# Antibody Fv variants against ribosome-binding factor A

The target was ribosome-binding factor A from Gammaproteobacteria: MPREFLRFQRVSRQLQRELAEIIQRDLRDPDVGFVTVSDVEVTKDLAVAKVFVSVLTTQEAEDKQSSVAALNRASNYIHGIVSKRMRMRMVPELRFFLDESIEQGIKMDALLKATNPDNEK

The starting Fv, with VH and VL each numbered sequentially, was: VH: QITLKESGPTLVKPTQTLTLTCTFSGFSLSTARVAVSWIRQPPGKALEWLALIMYNGKILNNPSLKSRLTVTKDTSKNQVVLTMTNMDPVDTATYYCARIAYGFAFDYWGQGTLVTVSS VL: DIQMTQSPSSLSTSVGDRVTITCRASQGNSKLLAWYQQKPGKAPKLLIYEASTLQSGVASRFSGSGSGTDFTFTISSLQPEDVATYFCQQYELVPLTFGQGTKLEIK

Modelled complex:
């Protein structure tokens, strides 16, 4: 693996751990709700970190989006804490997104069956 | 340090309402991002999640049991109460309360209380 | 709802052996899975969360791996005190659901 790819992986993993702790311990906004960081994707220039979260709630879409909106409202506050904890000069801008991997996985399986309905006859 | 304990009746007749209380210590539902959940285990069978109540008062229920369940909390007493209506012999199980924290894992469990539903 | 299927349903092996238990989710694409140990007459004990993260105070012989729908739990060297039922629990989607369990015994 290239050296830069390994660095991106290490930054993403450490950021994921720090964000998890910050969300658990340092956010008091009740609108955040009960969230877990599922994945962190950092751009190669380290300018932006896309933070994907899972929300423990009903399956109502608006409840999940309310949690994500609350996280994005707090993104500058969270960024400040992360900067101190990771001791990085250039901590990526944090943007929070709902992790929809279950729904995406189901869609992809259906598409693959439709486009490749069985190579074997 | 963190403990949870279930209390309530051990024998309930069919059609009656079950009320169980979870009393906990070492954490608070008002100052930490946690939830208290009810889970049951019929003898020799898999665990079944029933419901939870979060630090912010939000309640989640298993959809299959939603109409029968009520969960409330008393933060000053460190208690969570489960009420389950129209009990049936198939509801015979050990009932647990457990804490759910970061990652939605159940990190601390009560000892459980066996509830038998029979005439 | 996500159904969790464990394999095997029971296992009998010797002290010092490597033990592998698998858990398959009917759907999913995350690492939001936990493993528990339950001894007879006792409440479950959390061993692993987020598929591979060891809970504090849990012996290092326990490990987990996987993501999406296929997850594996391993005991690297079975000890006498590891006799128990082990089960997985997904927390990717409500309702939270559990595997049926794997009973582990020593020959």
């Amino acid at each position: 693996m290239p050296r830069e790819f390994l660095r991106f992986q290490r930054v993403s993993r450490q950021l994921q751990r720090e964000l998890a702790e910050i969300i658990q311990r340092d956010l008091r906004d009740p609108d955040v709700g009960f969230v877990t960081v599922s994945d962190v994707e950092v751009t190669k220039d380290l300018a932006v970190a896309k933070v994907f979260v899972s929300v423990l709630t009903t399956q109502e879409a608006e409840d999940k989006q309310s949690s994500v909106a609350a996280l994005n409202r707090a993104s500058n506050y969270i960024h400040g804490i992360v900067s101190k904890r990771m001791r990085m000069r250039m901590v990526p801008e944090l943007r929070f997104f709902l992790d929809e991997s279950i729904e995406q996985g189901i869609k992809m399986d259906a598409l693959l069956k439709a486009t490749n309905p069985d190579n074997e006859k | 340090q963190i403990t949870l304990k279930e209390s309530g009746p051990t024998l309930v007749k069919p059609t009656q309402t079950l009320t169980l209380t979870c009393t906990f210590s070492g954490f608070s539902l008002s100052t930490a991002r946690v939830a208290v959940s009810w889970i049951r285990q019929p003898p020799g069978k898999a665990l079944e999640w029933l419901a939870l109540i979060m630090y912010n008062g939000k309640i989640l229920n298993n959809p299959s049991l939603k109409s029968r369940l009520t969960v409330t909390k008393d933060t000053s007493k460190n208690q969570v109460v489960l009420t389950m209506t129209n009990m049936d012999p198939v509801d015979t199980a050990t009932y647990y309360c457990a804490r759910i924290a970061y990652g939605f894992a159940f990190d601390y469990w009560g000892q459980g209380t066996l509830v038998t539903v029979s005439s | 709802d996500i159904q969790m299927t464990q394999s095997p349903s029971s296992l009998s092996t010797s002290v010092g052996d490597r033990v592998t238990i698998t858990c398959r989710a009917s759907q999913g694409n995350s690492k939001l899975l936990a493993w528990y140990q339950q001894k007879p007459g006792k409440a479950p004990k959390l061993l692993i969360y987020e598929a591979s993260t060891l809970q504090s105070g849990v012996a290092s012989r326990f490990s987990g791996s996987g993501s999406g729908t296929d997850f594996t739990f391993t005991i690297s060297s079975l000890q006498p005190e590891d006799v128990a039922t082990y089960f997985c629990q997904q927390y990717e989607l409500v309702p939270l659901t559990f595997g049926q369990g794997t009973k582990l015994e020593i020959k």

Every structure and binding outcome reported here was predicted by computation rather than measured.

1. Mutating R to I at VH position 33 and M to V at VH position 54 gave a mutant that underperformed the starting sequence in silico. VH R33, in CDR-H1, had hydrogen-bonded to the backbone of target I23, L27 and G33, while VH M54 lay against target F34 and L56. The mutant could not be placed reliably on the target. An isoleucine side chain cannot donate hydrogen bonds and valine has less reach than methionine, so either mutation may have contributed.

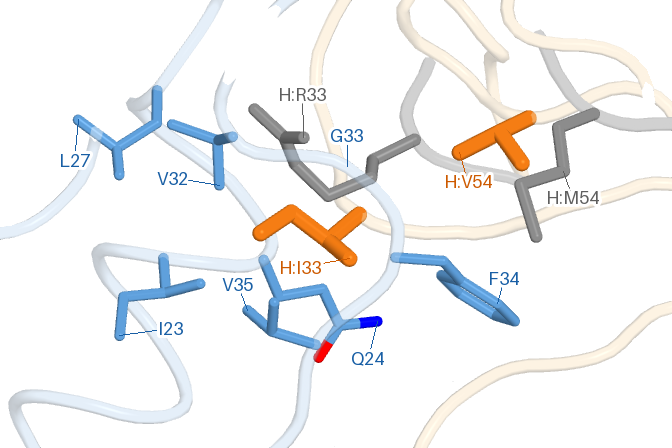
VH R to I at position 33 and M to V at position 54 near target I23, L27, G33 and F34, with old side chains gray, new ones orange and target residues blue. Here and below, any dashes link polar atoms that lie close in one sampled model; the text goes by what most predictions agree on, which may be fewer bonds.

2. A mutant with L to E at VH position 52 and L to I at VL position 93 underperformed the parent sequence by a wide margin. VH L52 had grazed target L56, and VL L93 had rested on target I102. No dependable binding mode emerged. A charge beside a hydrophobic target residue was a plausible cause, although the VL mutation was not tested alone.

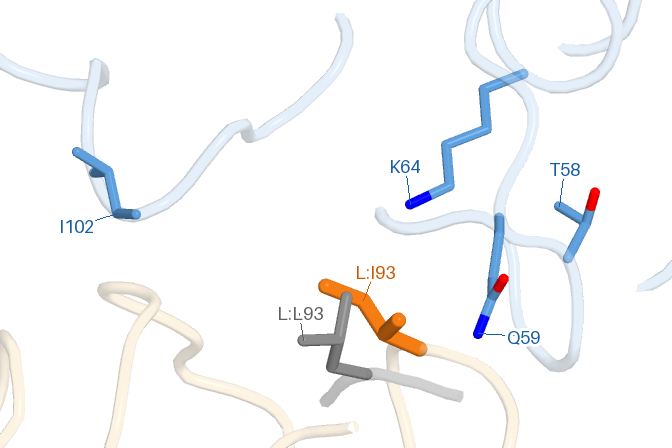
VL L to I at position 93, with target T58, Q59, K64 and I102.

3. Combining L to D at VH position 52, S to D at VL position 30 and L to W at VL position 93 also caused severe underperformance in silico. The original residues had lain near target L56, S101 and I102, respectively, with only VL L93 in close contact. The mutant's placement was uncertain. An acid at VH position 52 was common to this mutant and the previous one, but both also altered VL position 93, leaving the cause unresolved.

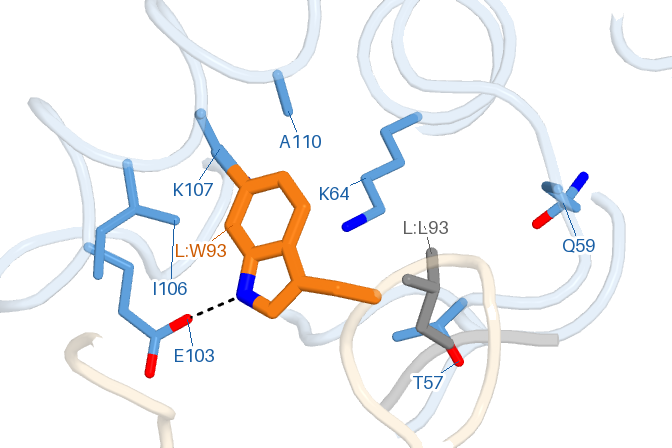
VL L to W at position 93, with target residues including Q59, E103 and I106.

4. With A to Q at VH position 101 alone, the Fv underperformed the parent sequence. The CDR-H3 alanine had made slight contact with target Q24 and F34, and the mutant yielded no reliable complex. The larger, polar glutamine may have crowded this space or disturbed the loop.

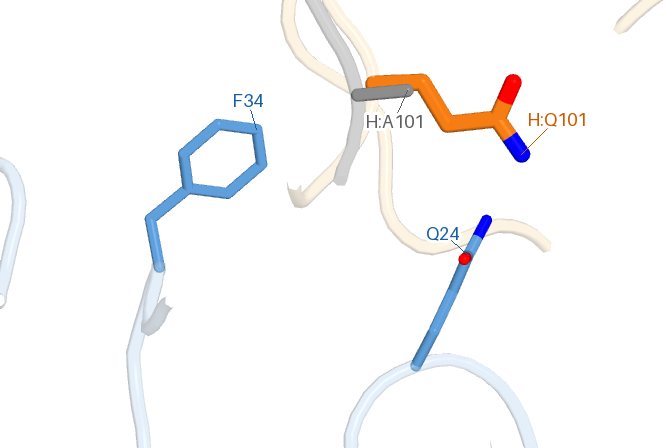
VH A to Q at position 101, beside target Q24 and F34.

5. The single mutation R to G at VH position 33 likewise underperformed in silico. It removed the side chain that had hydrogen-bonded to the target backbone and lain against target Q24, L27, V32 and F34. No convincing orientation was predicted for the mutant. This result isolated the importance of the arginine, which probably acted as an anchor by reaching backbone carbonyls with its guanidinium group.

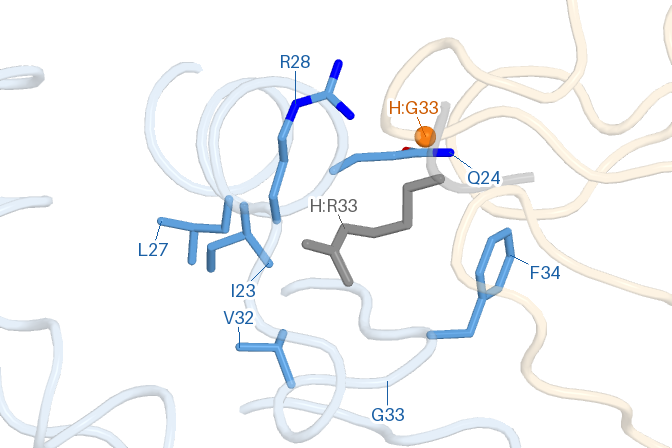
VH R to G at position 33, with target residues including I23, Q24, L27 and G33.

6. The mutant carrying Y to W at VH position 55 outperformed the parent sequence in silico. The CDR-H2 tyrosine had covered target G33 and F34 and hydrogen-bonded to the backbone of that glycine. Tryptophan kept the packing without the hydrogen bond, and VH R33 lost its contact with target F34. The broader indole ring may have compensated by covering more of the backbone that glycine leaves exposed. This mutant became the parent sequence.

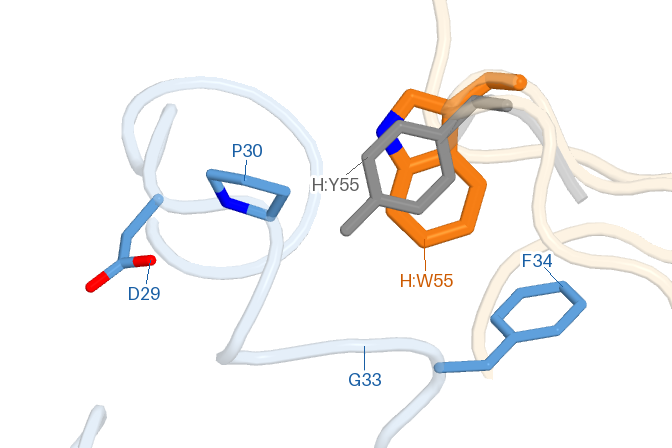
VH Y to W at position 55, with target D29, P30, G33 and F34.

7. Pairing R to K at VH position 33 with Y to R at VH position 102 produced a mutant that greatly underperformed the parent sequence. VH R33 had maintained its bonds to the target backbone, while VH Y102 had contacted target A20, Q24 and T36 and hydrogen-bonded to the backbone of target V37. The mutant could not be positioned with confidence. Lysine keeps the charge of arginine but lacks its planar array of donors, and arginine lacks the aromatic ring of tyrosine. Either difference could have mattered.

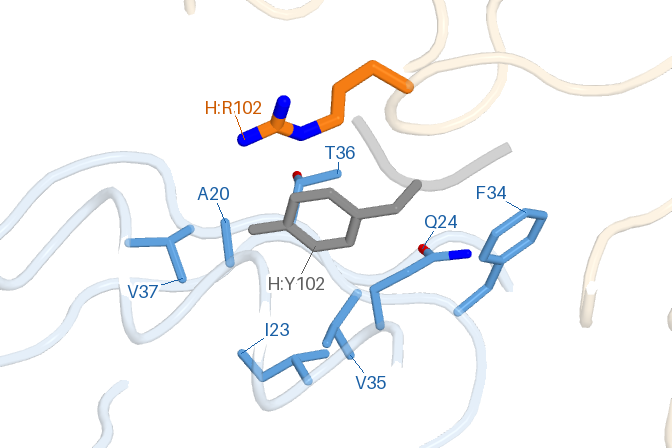
VH Y to R at position 102, laid onto the pose of the parent sequence, with target residues including A20, Q24, T36 and V37.

8. Together, I to L at VH position 100 and E to N at VL position 92 outperformed the parent sequence in silico. Both positions kept their partners, target F34 and I102 respectively. VH F104 gained packing against target S54 and V55, whereas contacts were lost between VH R33 and target Q24, VL N29 and target S101, and VL V94 and target Q59. CDR-H3 may have settled more closely onto the target's strands, but these mixed changes did not clearly explain the gain or single out either mutation. Both were carried forward.

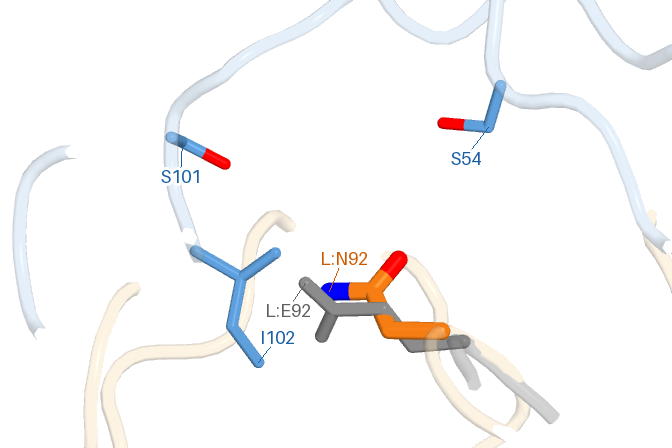
VL E to N at position 92, with target S54, S101 and I102.

9. A mutant combining L to I at VH position 100, S to I at VL position 30 and Y to S at VL position 91 outperformed the parent sequence. The restored VH I100 only brushed target F34 and L56. VL position 30 exchanged marginal contacts with target D99 and S101 for one with target I102, and VL position 91 lost its slight contact with target L56. New packing appeared elsewhere, as VH R33 met target F34 again and VL N29 and K31 met target S101. The benefit may therefore have been indirect, perhaps through repositioning of CDR-L1. All three mutations entered the parent sequence.

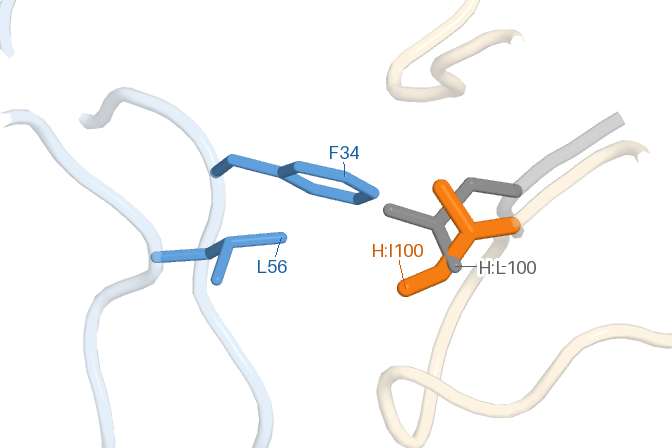
VH L to I at position 100, beside target F34 and L56.

10. Introducing L to Y at VH position 60, Y to A at VH position 102 and G to T at VL position 28 made the Fv underperform heavily in silico. VH Y102 had packed against target A20, I23, Q24 and T36, with hydrogen bonds to target T36 and the V37 backbone. Alanine retained only a faint contact with target T36. VH Y60 kept target T58 but lost L56 and T57, and VL T28 lacked the backbone hydrogen bond that glycine had made to target D109. Removing the tyrosine that bridged the target's helix and strand was a likely cost, although it was not isolated.

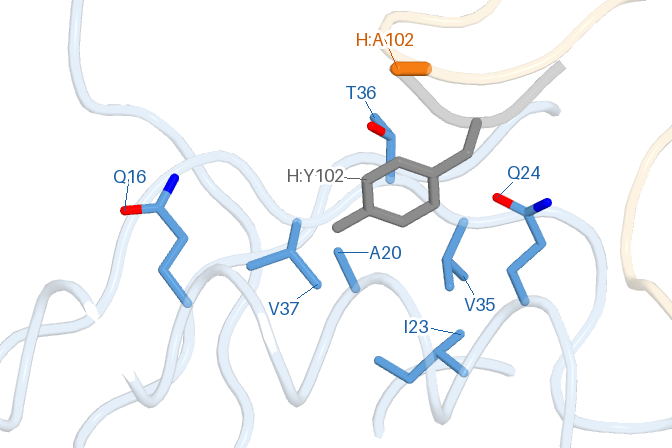
VH Y to A at position 102, with target residues including A20, I23, Q24, T36 and V37.

11. The combination of W to T at VH position 55, I to K at VL position 30 and N to S at VL position 92 underperformed the parent sequence. VL K30 formed a salt bridge with target D99, but the smaller VH T55 and VL S92 made no stable target contacts. The backbone hydrogen bond from VH G103 to target T36 also disappeared. The added charge pair apparently could not offset these losses.

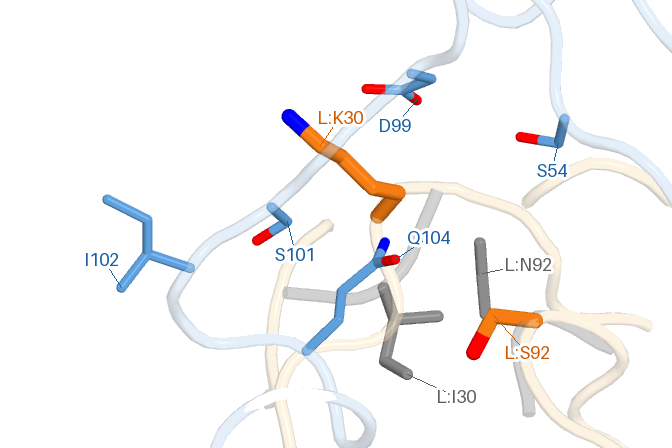
VL I to K at position 30 and N to S at position 92, with target residues including D99, S101 and I102.

12. A mutant with W to Y at position 55, I to V at position 59 and I to M at position 100, all in VH, performed about as well as the parent sequence in silico. VH Y55 recovered its hydrogen bond to the backbone of target G33, VH V59 skimmed target T58, and VH M100 packed against target F34 and L56. Since tryptophan had earlier outperformed tyrosine, the closer fit of methionine may have balanced a loss at VH position 55. The parent sequence was retained.

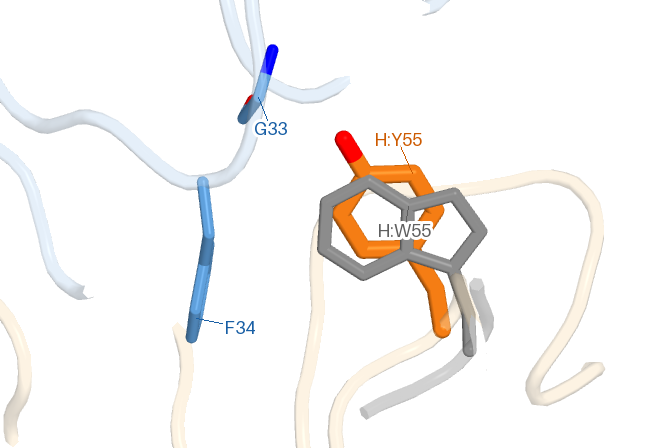
VH W to Y at position 55, beside target G33 and F34.

13. Mutating L to F at both VH position 60 and VL position 32 left computed performance essentially unchanged. VH F60 kept target T57 and T58 but lost L56, while VL F32 added target S38 and S54 to the existing contact with T36. VL K31 gained a salt bridge to target D99, and VL E50 lost its hydrogen bond to target T36. The larger rings seemed to redistribute contacts without net benefit, and neither was carried forward.

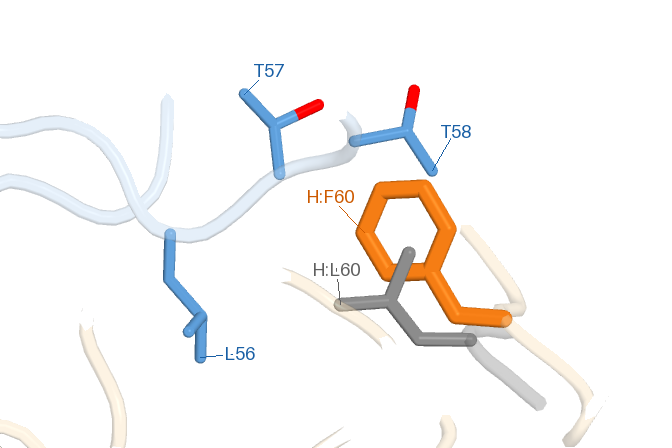
VH L to F at position 60, with target L56, T57 and T58.

14. On its own, L to W at VH position 52 strongly underperformed the parent sequence in silico. Tryptophan packed against target L56, which leucine had scarcely reached. However, VH M54 shifted from target L56 to T57, VH R33 lost target F34, and the salt bridge between VH K58 and target D63 broke. The bulky ring probably gained its contact at the expense of its neighbors. Together with the acidic substitutions in mutants 2 and 3, this suggested that the position suited a nonpolar side chain of moderate size.

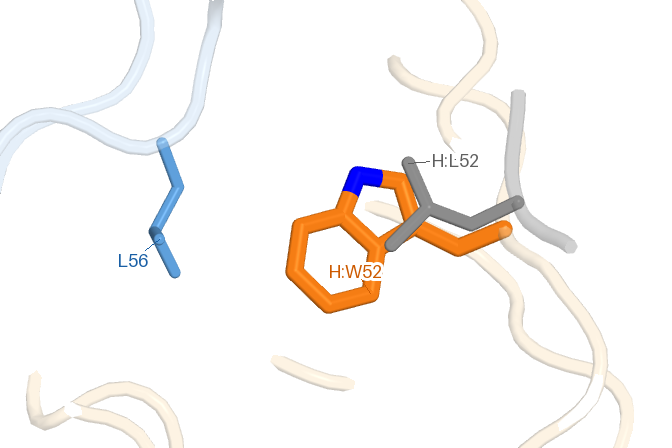
VH L to W at position 52, beside target L56.

Mutant 9 ranked highest overall and far outperformed the starting sequence in silico, with a moderately confident predicted interface. Its net mutations were Y to W at VH position 55 and, in VL, S to I at position 30, Y to S at position 91 and E to N at position 92.

Its sequence was: VH: QITLKESGPTLVKPTQTLTLTCTFSGFSLSTARVAVSWIRQPPGKALEWLALIMWNGKILNNPSLKSRLTVTKDTSKNQVVLTMTNMDPVDTATYYCARIAYGFAFDYWGQGTLVTVSS VL: DIQMTQSPSSLSTSVGDRVTITCRASQGNIKLLAWYQQKPGKAPKLLIYEASTLQSGVASRFSGSGSGTDFTFTISSLQPEDVATYFCQQSNLVPLTFGQGTKLEIK

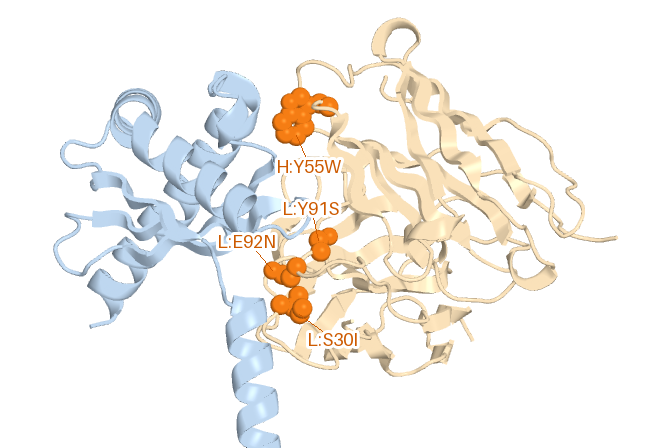
The whole final complex, with the target pale blue, the Fv pale orange and side chains that differ from the start as orange spheres.

Overall, the predictions favored a binder that covered target F34 and L56 with nonpolar side chains and hydrogen-bonded to the nearby backbone. VH carried most of this interface, with arginine at position 33 as a donor, tryptophan at 55 over target G33 and F34, and tyrosine at 102 between helix and strand. VH M54, L60 and F104 supplied hydrophobic packing, VH G103 a backbone hydrogen bond and VH K58 a salt bridge, although none was varied alone. On the VL side, the preferred design placed N92 against target I102, N29 and K31 against target S101, and the charge of K31 beside target D39.

The predictions disfavored glycine at VH position 33, tryptophan at VH position 52 and glutamine at VH position 101. Evidence from combined mutations also argued against other replacements of VH R33, acids at VH position 52, a small residue at VH position 55 and removal of VH Y102. Added bulk or a new salt bridge did not reliably improve predicted binding when existing contacts were lost in exchange.